# Changing a minibinder against a PID domain-containing protein

The target is a PID domain-containing protein from Ecdysozoa, possibly just one domain of it.

Target sequence: MVLPLCRCRVLYIGSAVPTITKDGLQGIQQPLKERYPIEDTPETRGIDSWLSVWSNGILLEYIEGDKKSETNFWPINTLHYCAAVRFVNISGYAIEGGGERFLPLDSPFANIPDSPHPPIFAAMMRRTTGVKVLECHGFICTNSKAANALVRCCFHAYADSIYLKMEDKIPGLKAIKAS

Starting binder sequence: RRRRAEKLAQVEAILDRIFERAAREGMNFDEISRAFGINLMELLSDIGDDDDREELLEAAMRLHVERYQRFAARQRQ

Folding the sequences together gives this model.
């Protein structure tokens, strides 16, 4: 791996196990509410990091302090769902959990100018060791372009990984790829 | 069993849409595969059992390859 598909400066806000796993957008709500500092100042408590998407997975490199060498890596084949979202408070709606939601960046409610809430890249990944659970990770991005790029690059890497995994199992696929 | 058949029908519909676009736009295998992979991620997202996901993924990929071979043959003419 010579170059990542993309590399973005982020604030990593940690992860949580979702209670809803059958709907990706609904599944990220409770984990992000647990991790995102809704009422904190603009100096959020997330860990300053580089987040990069590679052909084989997602790499997090911590910047904060003198311990820059620490990393986390998630194989792309563990990716269950990802999205670029923003925290919104939809006043006047009688819905479960009130009007506080994380909505996709292309939603009219999330596309509000001058929102104090940054774009967030959320990734739900399956744990491969220990107890098999999903974990939803949150990454505060500098802008919507960065959050959207992370989603697109994850889709790209995920799609490619499927074809590499199946190359020897599906007649004709290897020949197609070679041409 | 009925759920699997419904998922496979969705795979067929996704492939129909993608290959219609591919014929219009002249998409290559990599472009088609990426579009299909994105749709597969969404389709697979509600299947919790690892073996069931792998079985559907393999079936979906066999359909994709079969359709691409026919598509490629038509484009060479």

Every structure here is computed, and every outcome is drawn from those models rather than from measurement.

## L44E and R53K

What happens when the binder takes L44E in helix 2 and R53K in helix 3?

The calculation strongly disfavors the pair, so the starting design remains the parent sequence. Binder L44 originally grazes target Y158, while binder R53 rests against the similarly positive target R126. The variant cannot be placed reliably, so its contacts offer no explanation.

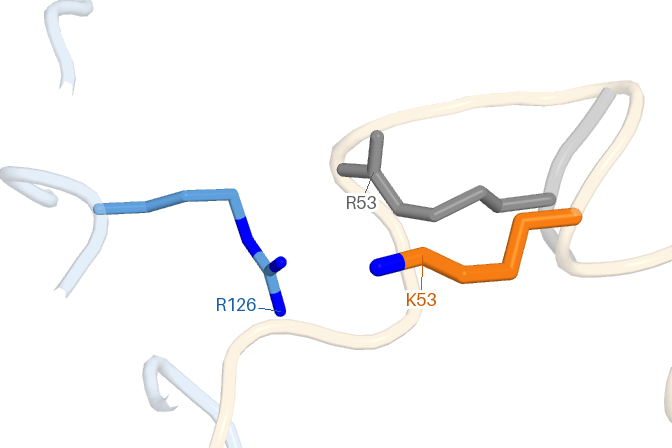
R53K beside target R126, with the variant overlaid on the parent pose, the old side chain gray, the new one orange and the target blue. Here and below, any dashes link polar atoms that lie close in one sampled model; the description keeps to bonds found in a majority of the models.

## E58F and M61L

How does helix 3 respond to E58F and M61L?

The result is a predicted gain, and both changes enter the parent sequence. Binder E58 only skims target M166, K169 and I170, whereas F58 lies against them. Binder L61 keeps methionine's contacts with target I162, Y163, M166 and I170. A ring plausibly suits this largely nonpolar patch better than a carboxylate, though neither change is tested alone. Elsewhere, binder S45 and G48 gain hydrogen bonds to target G24 and R126 respectively, while binder D50 loses its salt bridge to target K132.

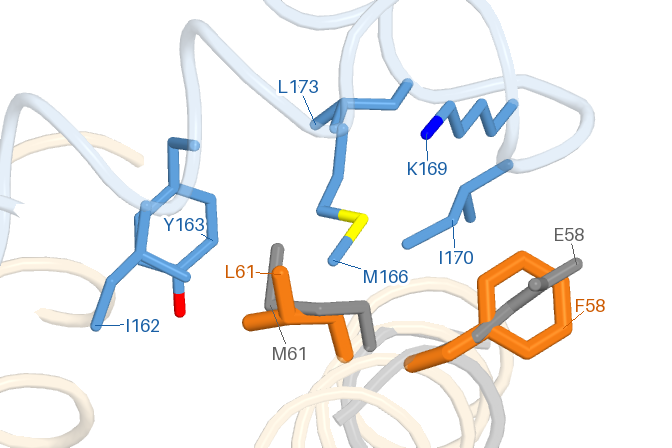
E58F and M61L with target I162, Y163, M166, K169, I170 and L173.

## L40F, L43I and R62M

What comes of L40F and L43I in helix 2, with R62M in helix 3?

This variant scores far above the parent sequence and replaces it. Binder L40 has no lasting target contact, but F40 nestles against target Y158, A159, I162 and Y163. Binder M62 settles onto target I170 and P171, which arginine only brushes, and position 43 stays off the interface. Binder L44 also closes on target Y158, and binder R53 hydrogen-bonds to the backbone of target H80. Fuller hydrophobic coverage probably helps, but the credit cannot be divided.

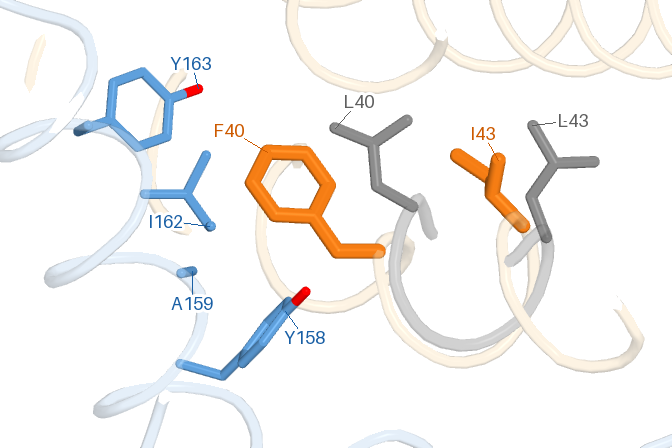
L40F and L43I with target Y158, A159, I162 and Y163.

## F40H, D46L and F58Y

How do F40H, the loop change D46L and F58Y fare together?

They bring a large predicted loss and are dropped. In the parent sequence, both phenylalanines cover mostly nonpolar surface, and binder D46 touches target K22 near the like-charged D23. No dependable pose emerges for the variant. More polar rings may suit those surfaces less well, outweighing any relief from charge repulsion.

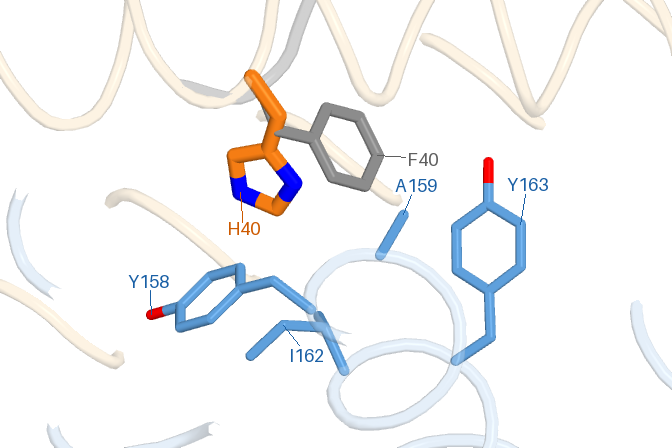
F40H with target Y158, A159, I162 and Y163.

## F40W and S45H

What about F40W and S45H, both in helix 2?

The pair scores far below the parent sequence. Binder W40 reaches target Y158 and I162 but misses A159 and Y163, suggesting that the larger ring fits less snugly. Binder H45 leans on target D23 and G24, giving up serine's contact with target Y81 and the backbone-to-backbone hydrogen bond with G24.

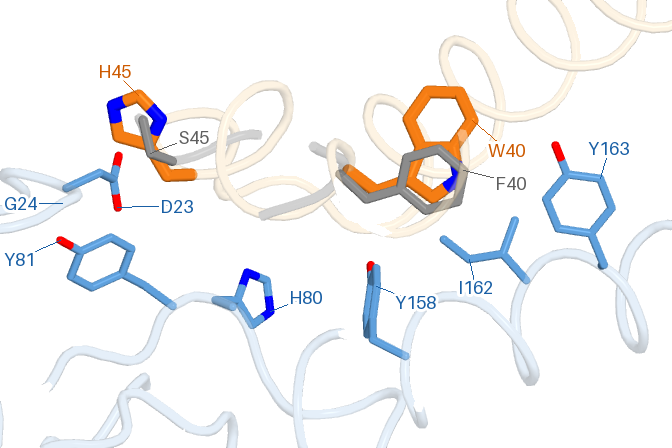
F40W and S45H with target D23, G24, H80, Y81, Y158, I162 and Y163.

## S45A, R53H and E54D

Where do S45A, R53H and E54D leave the design?

It is heavily disfavored by the calculation, and its placement is uncertain. In the parent sequence, binder S45 hydrogen-bonds to target G24, and binder R53 to target Y158 and the backbone of L79 and H80. Binder E54 forms salt bridges with target K165 and K169. Histidine and aspartate may be too short to reach the same partners.

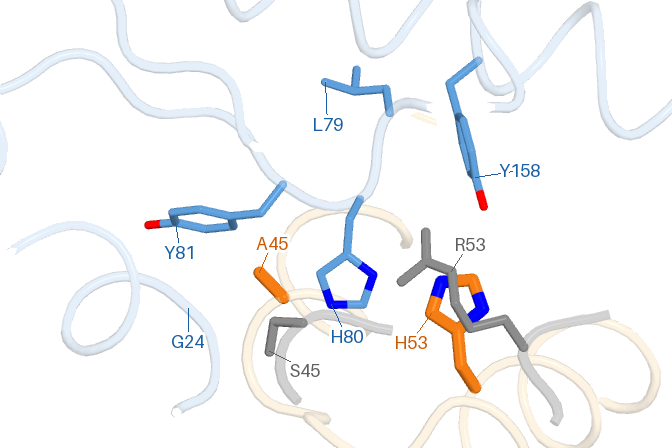
S45A and R53H with target G24, L79, H80, Y81 and Y158.

## M41T and E54W

What follows from M41T in helix 2 and E54W in helix 3?

A large predicted loss follows, without a trustworthy pose. Binder M41 normally spans target L79, F155 and Y158, which a short, polar threonine would probably struggle to do. Tryptophan also removes the charge that pairs binder E54 with the target lysines.

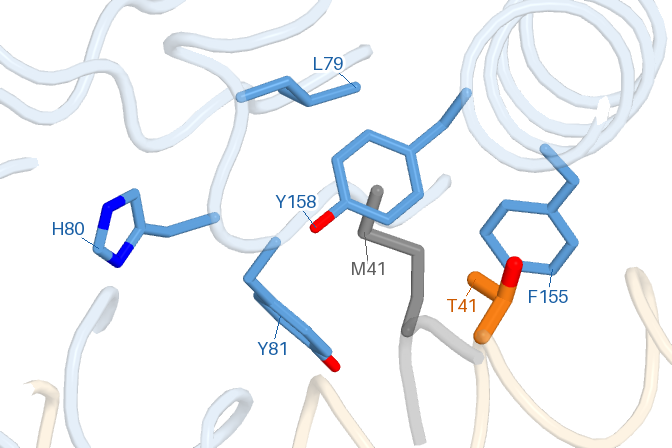
M41T overlaid on the parent pose, with target L79, H80, Y81, F155 and Y158.

## L57I, F58E and L61M

What if L57I accompanies the reversions F58E and L61M?

The variant falls well below the parent sequence in the calculation. Binder I57 keeps target I162 but loses Y158, binder E58 retains only target M166, and binder M61 lets go of that same methionine. Binder F40 also loses target Y158, A159 and Y163, which suggests that the seating of helix 2 depends on helix 3.

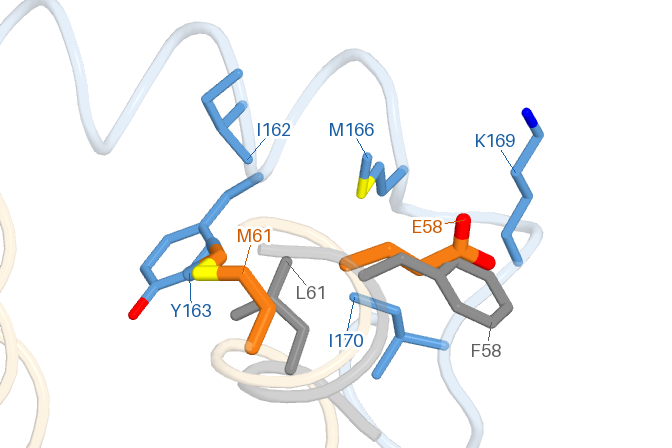
L61M and F58E with target I162, Y163, M166, K169 and I170.

## F29M, F40M and F58I

How does the binder do with F29M, F40M and F58I?

Replacing these rings is strongly disfavored by the calculation. In helix 2, binder M29 keeps target I176 but trades L173 and K177 for S179, and binder M40 finds no stable partner. Binder I58 holds only target M166. The flat aromatic faces seem to cover these patches better, though their separate contributions are unknown.

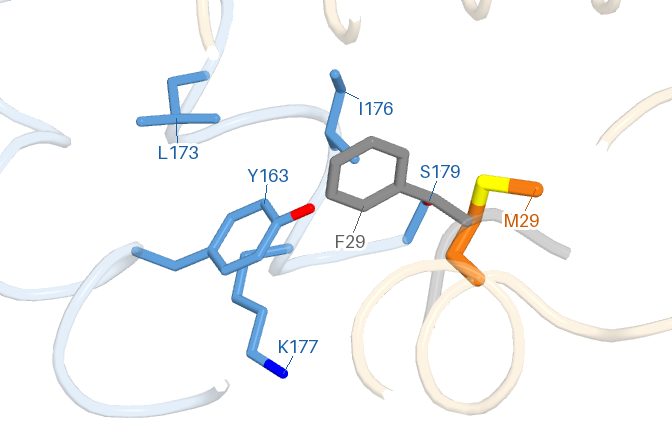
F29M with target Y163, L173, I176, K177 and S179.

## M62Y and Y68W

What do M62Y and Y68W do in helix 3?

They produce a steep predicted loss. Binder Y62 keeps target P171 but loses I170, while binder W68 meets target I176 as tyrosine does. Binder F40 withdraws from target Y158, A159 and Y163, so the added bulk may unsettle the interface, despite a new salt bridge between binder D30 and target K177.

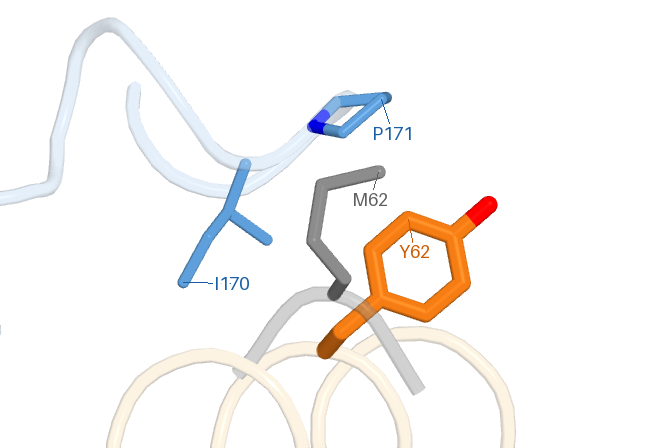
M62Y with target I170 and P171.

## S33L, I38F and F58E

How do S33L and I38F in helix 2 combine with F58E?

Together they score far below the parent sequence, and the binder shifts. Binder L33 extends beyond target Y163 to F155, H156 and A159, while binder F38 leaves target F155 for N148, V151 and R152. Binder E58 loses target K169 and I170. The new contacts apparently do not compensate for those surrendered, including binder F29 with target L173 and binder F40 with target Y158 and A159.

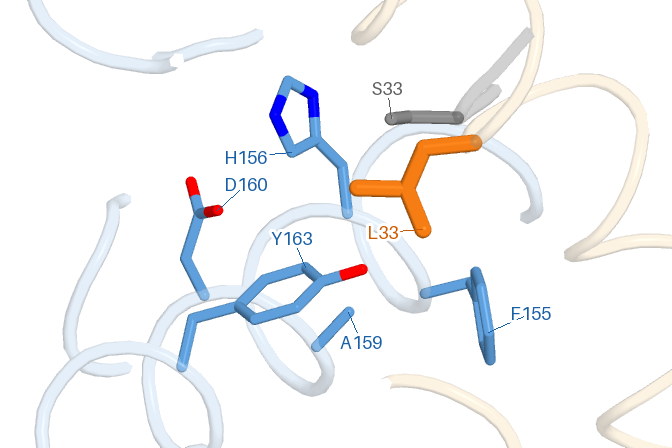
S33L with target F155, H156, A159, D160 and Y163, the parent binder overlaid on the variant's pose.

## L44E and M62E

What is the effect of adding negative charge through L44E and M62E?

The predicted loss is large, and the model settles on no reliable arrangement. Binder L44 ordinarily rests on target Y158, and binder M62 on target I170 and P171. Burying carboxylates against these uncharged side chains is likely to be costly.

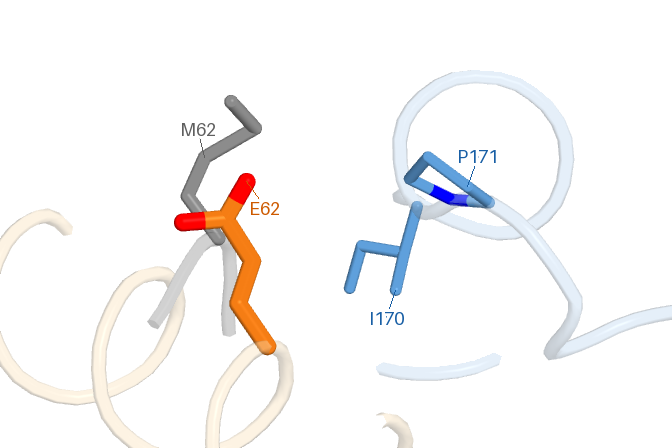
M62E with target I170 and P171.

## M41V and F58W

How does the calculation treat M41V with F58W?

It disfavors them sharply and leaves the pose unresolved. Valine may lack the reach of binder M41 toward target L79, F155 and Y158. Tryptophan may be too bulky where binder F58 meets target M166, K169 and I170. Either change could be responsible.

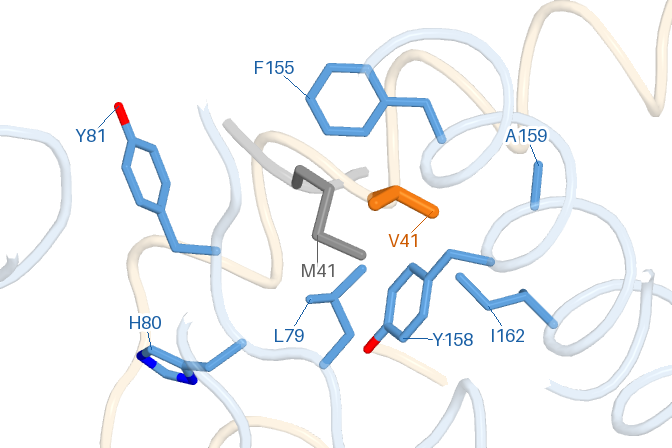
M41V with target L79, H80, Y81, F155, Y158, A159 and I162.

## S33M, M62V and Q69L

What results from S33M, M62V and, late in helix 3, Q69L?

The variant scores well below the parent sequence. Binder M33 keeps target Y163, and binder L69 engages target I176, which glutamine only grazes. The shorter binder V62 holds target I170 but loses P171. Binder F40 also parts from target Y158, A159 and Y163, an effect these modest local differences do not readily explain.

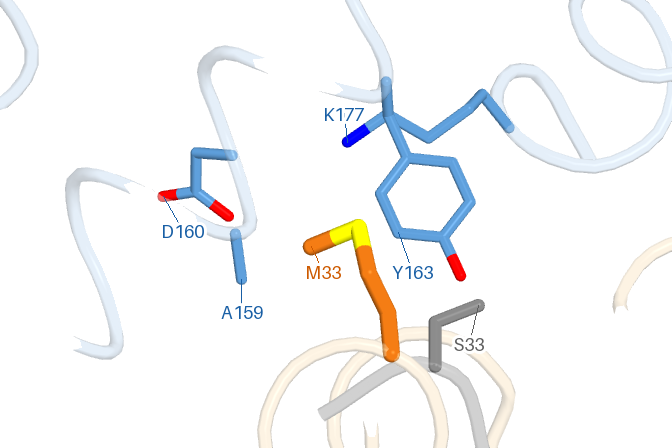
S33M with target A159, D160, Y163 and K177.

## S33L, I38M and F58M

Where does a variant with S33L, I38M and F58M stand?

It shows a large predicted loss. Binder L33 adds target A159, but binder M38 moves from target F155 to R152, and binder M58 keeps only target M166. Binder F29 and F40 lose contacts too, so extra nonpolar surface at position 33 seems insufficient to offset the disturbed packing.

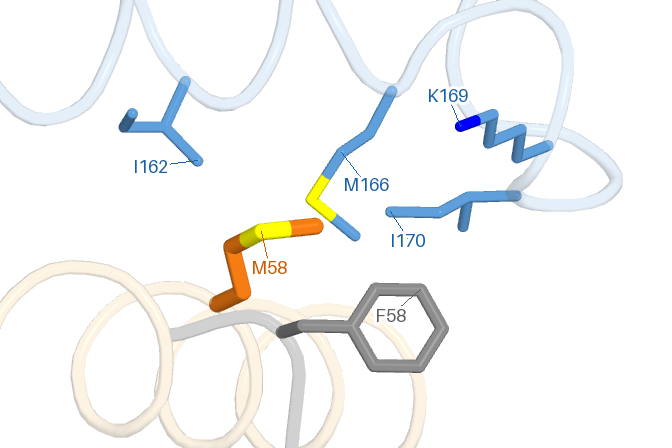
F58M with target I162, M166, K169 and I170.

## D46R, E54S and H64E

What happens when D46R, E54S and H64E redistribute charge?

The variant is strongly disfavored by the calculation and docks differently. Binder R46 and E64 have no consistent partners, and binder S54 merely brushes target Y163 and K177. The salt bridges of binder E54 and the hydrogen bond from binder H64 to target Y163 are gone. Those interactions may help set the binder's orientation.

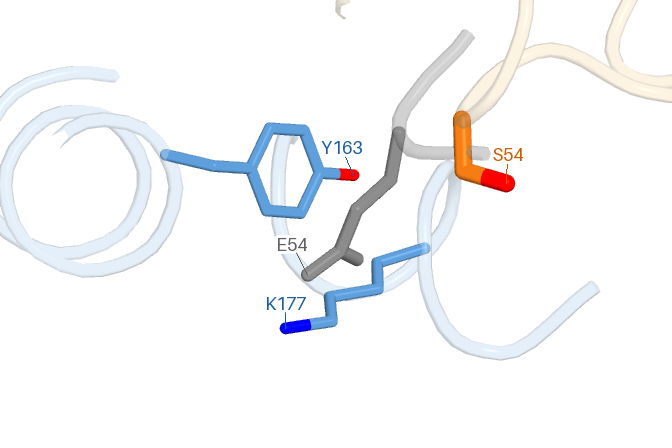
E54S with target Y163 and K177, the parent binder overlaid on the variant's pose.

## E54R and F58L

How do E54R and F58L, a helical turn apart, perform?

They score far below the parent sequence, with no credible placement. Arginine puts positive charge where binder E54 faces target K165 and K169, so repulsion is plausible. Leucine also offers less surface than binder F58 to the neighboring patch.

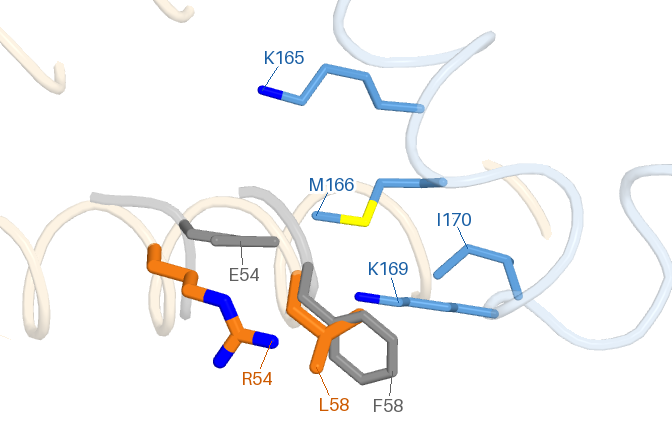
F58L and E54R with target K165, M166, K169 and I170.

## S33V and L57V

What do the valines of S33V and L57V bring?

They bring a large predicted loss and an uncertain pose. In the parent sequence, binder S33 sits against target Y163, and binder L57 against target Y158 and I162. Valine branches close to the backbone and is a relatively poor helix former, which could disturb either site.

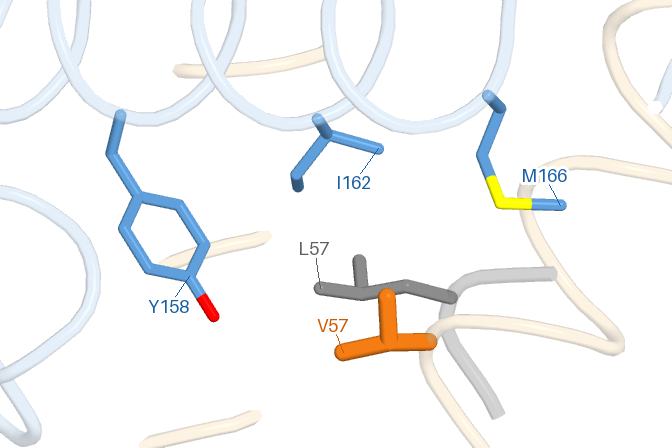
L57V with target Y158, I162 and M166.

## The resulting design and the target's preferences

The best design carries L40F, L43I, E58F, M61L and R62M. It scores far above the start, and its interface is predicted with confidence.

Final binder sequence: RRRRAEKLAQVEAILDRIFERAAREGMNFDEISRAFGINFMEILSDIGDDDDREELLFAALMLHVERYQRFAARQRQ

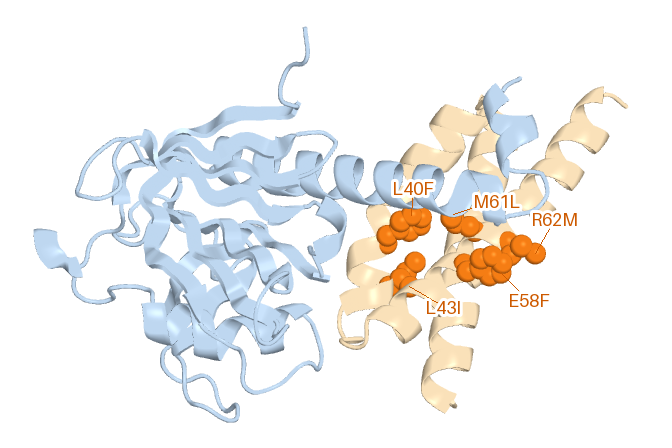
The whole final complex, with the target pale blue, the binder pale orange and side chains that differ from the start as orange spheres.

The predictions favor a closely fitted hydrophobic face along the target from F155 to I176. Binder F40 covers target Y158, A159, I162 and Y163, and binder F58 covers target M166, K169 and I170. Around these rings, the favored binder has flexible methionines at 41 and 62 and leucines at 44, 57 and 61. Its I38 meets target F155, while its F29, V65 and Y68 cover the region around target L173 and I176.

The predictions also favor particular polar partners: a glutamate at binder position 54 for target K165 and K169, a long hydrogen-bond donor at 53 for target L79, H80 and Y158, and a histidine at 64 for target Y163. Small serines remain at binder positions 33 and 45, and binder D50 pairs with target R126.

Disfavored variants put charge on the hydrophobic face, replace its phenylalanines, swap longer side chains for valine or threonine, add bulk, or remove the negative charge at binder position 54. Because every variant combines changes, these preferences at individual positions remain inferences.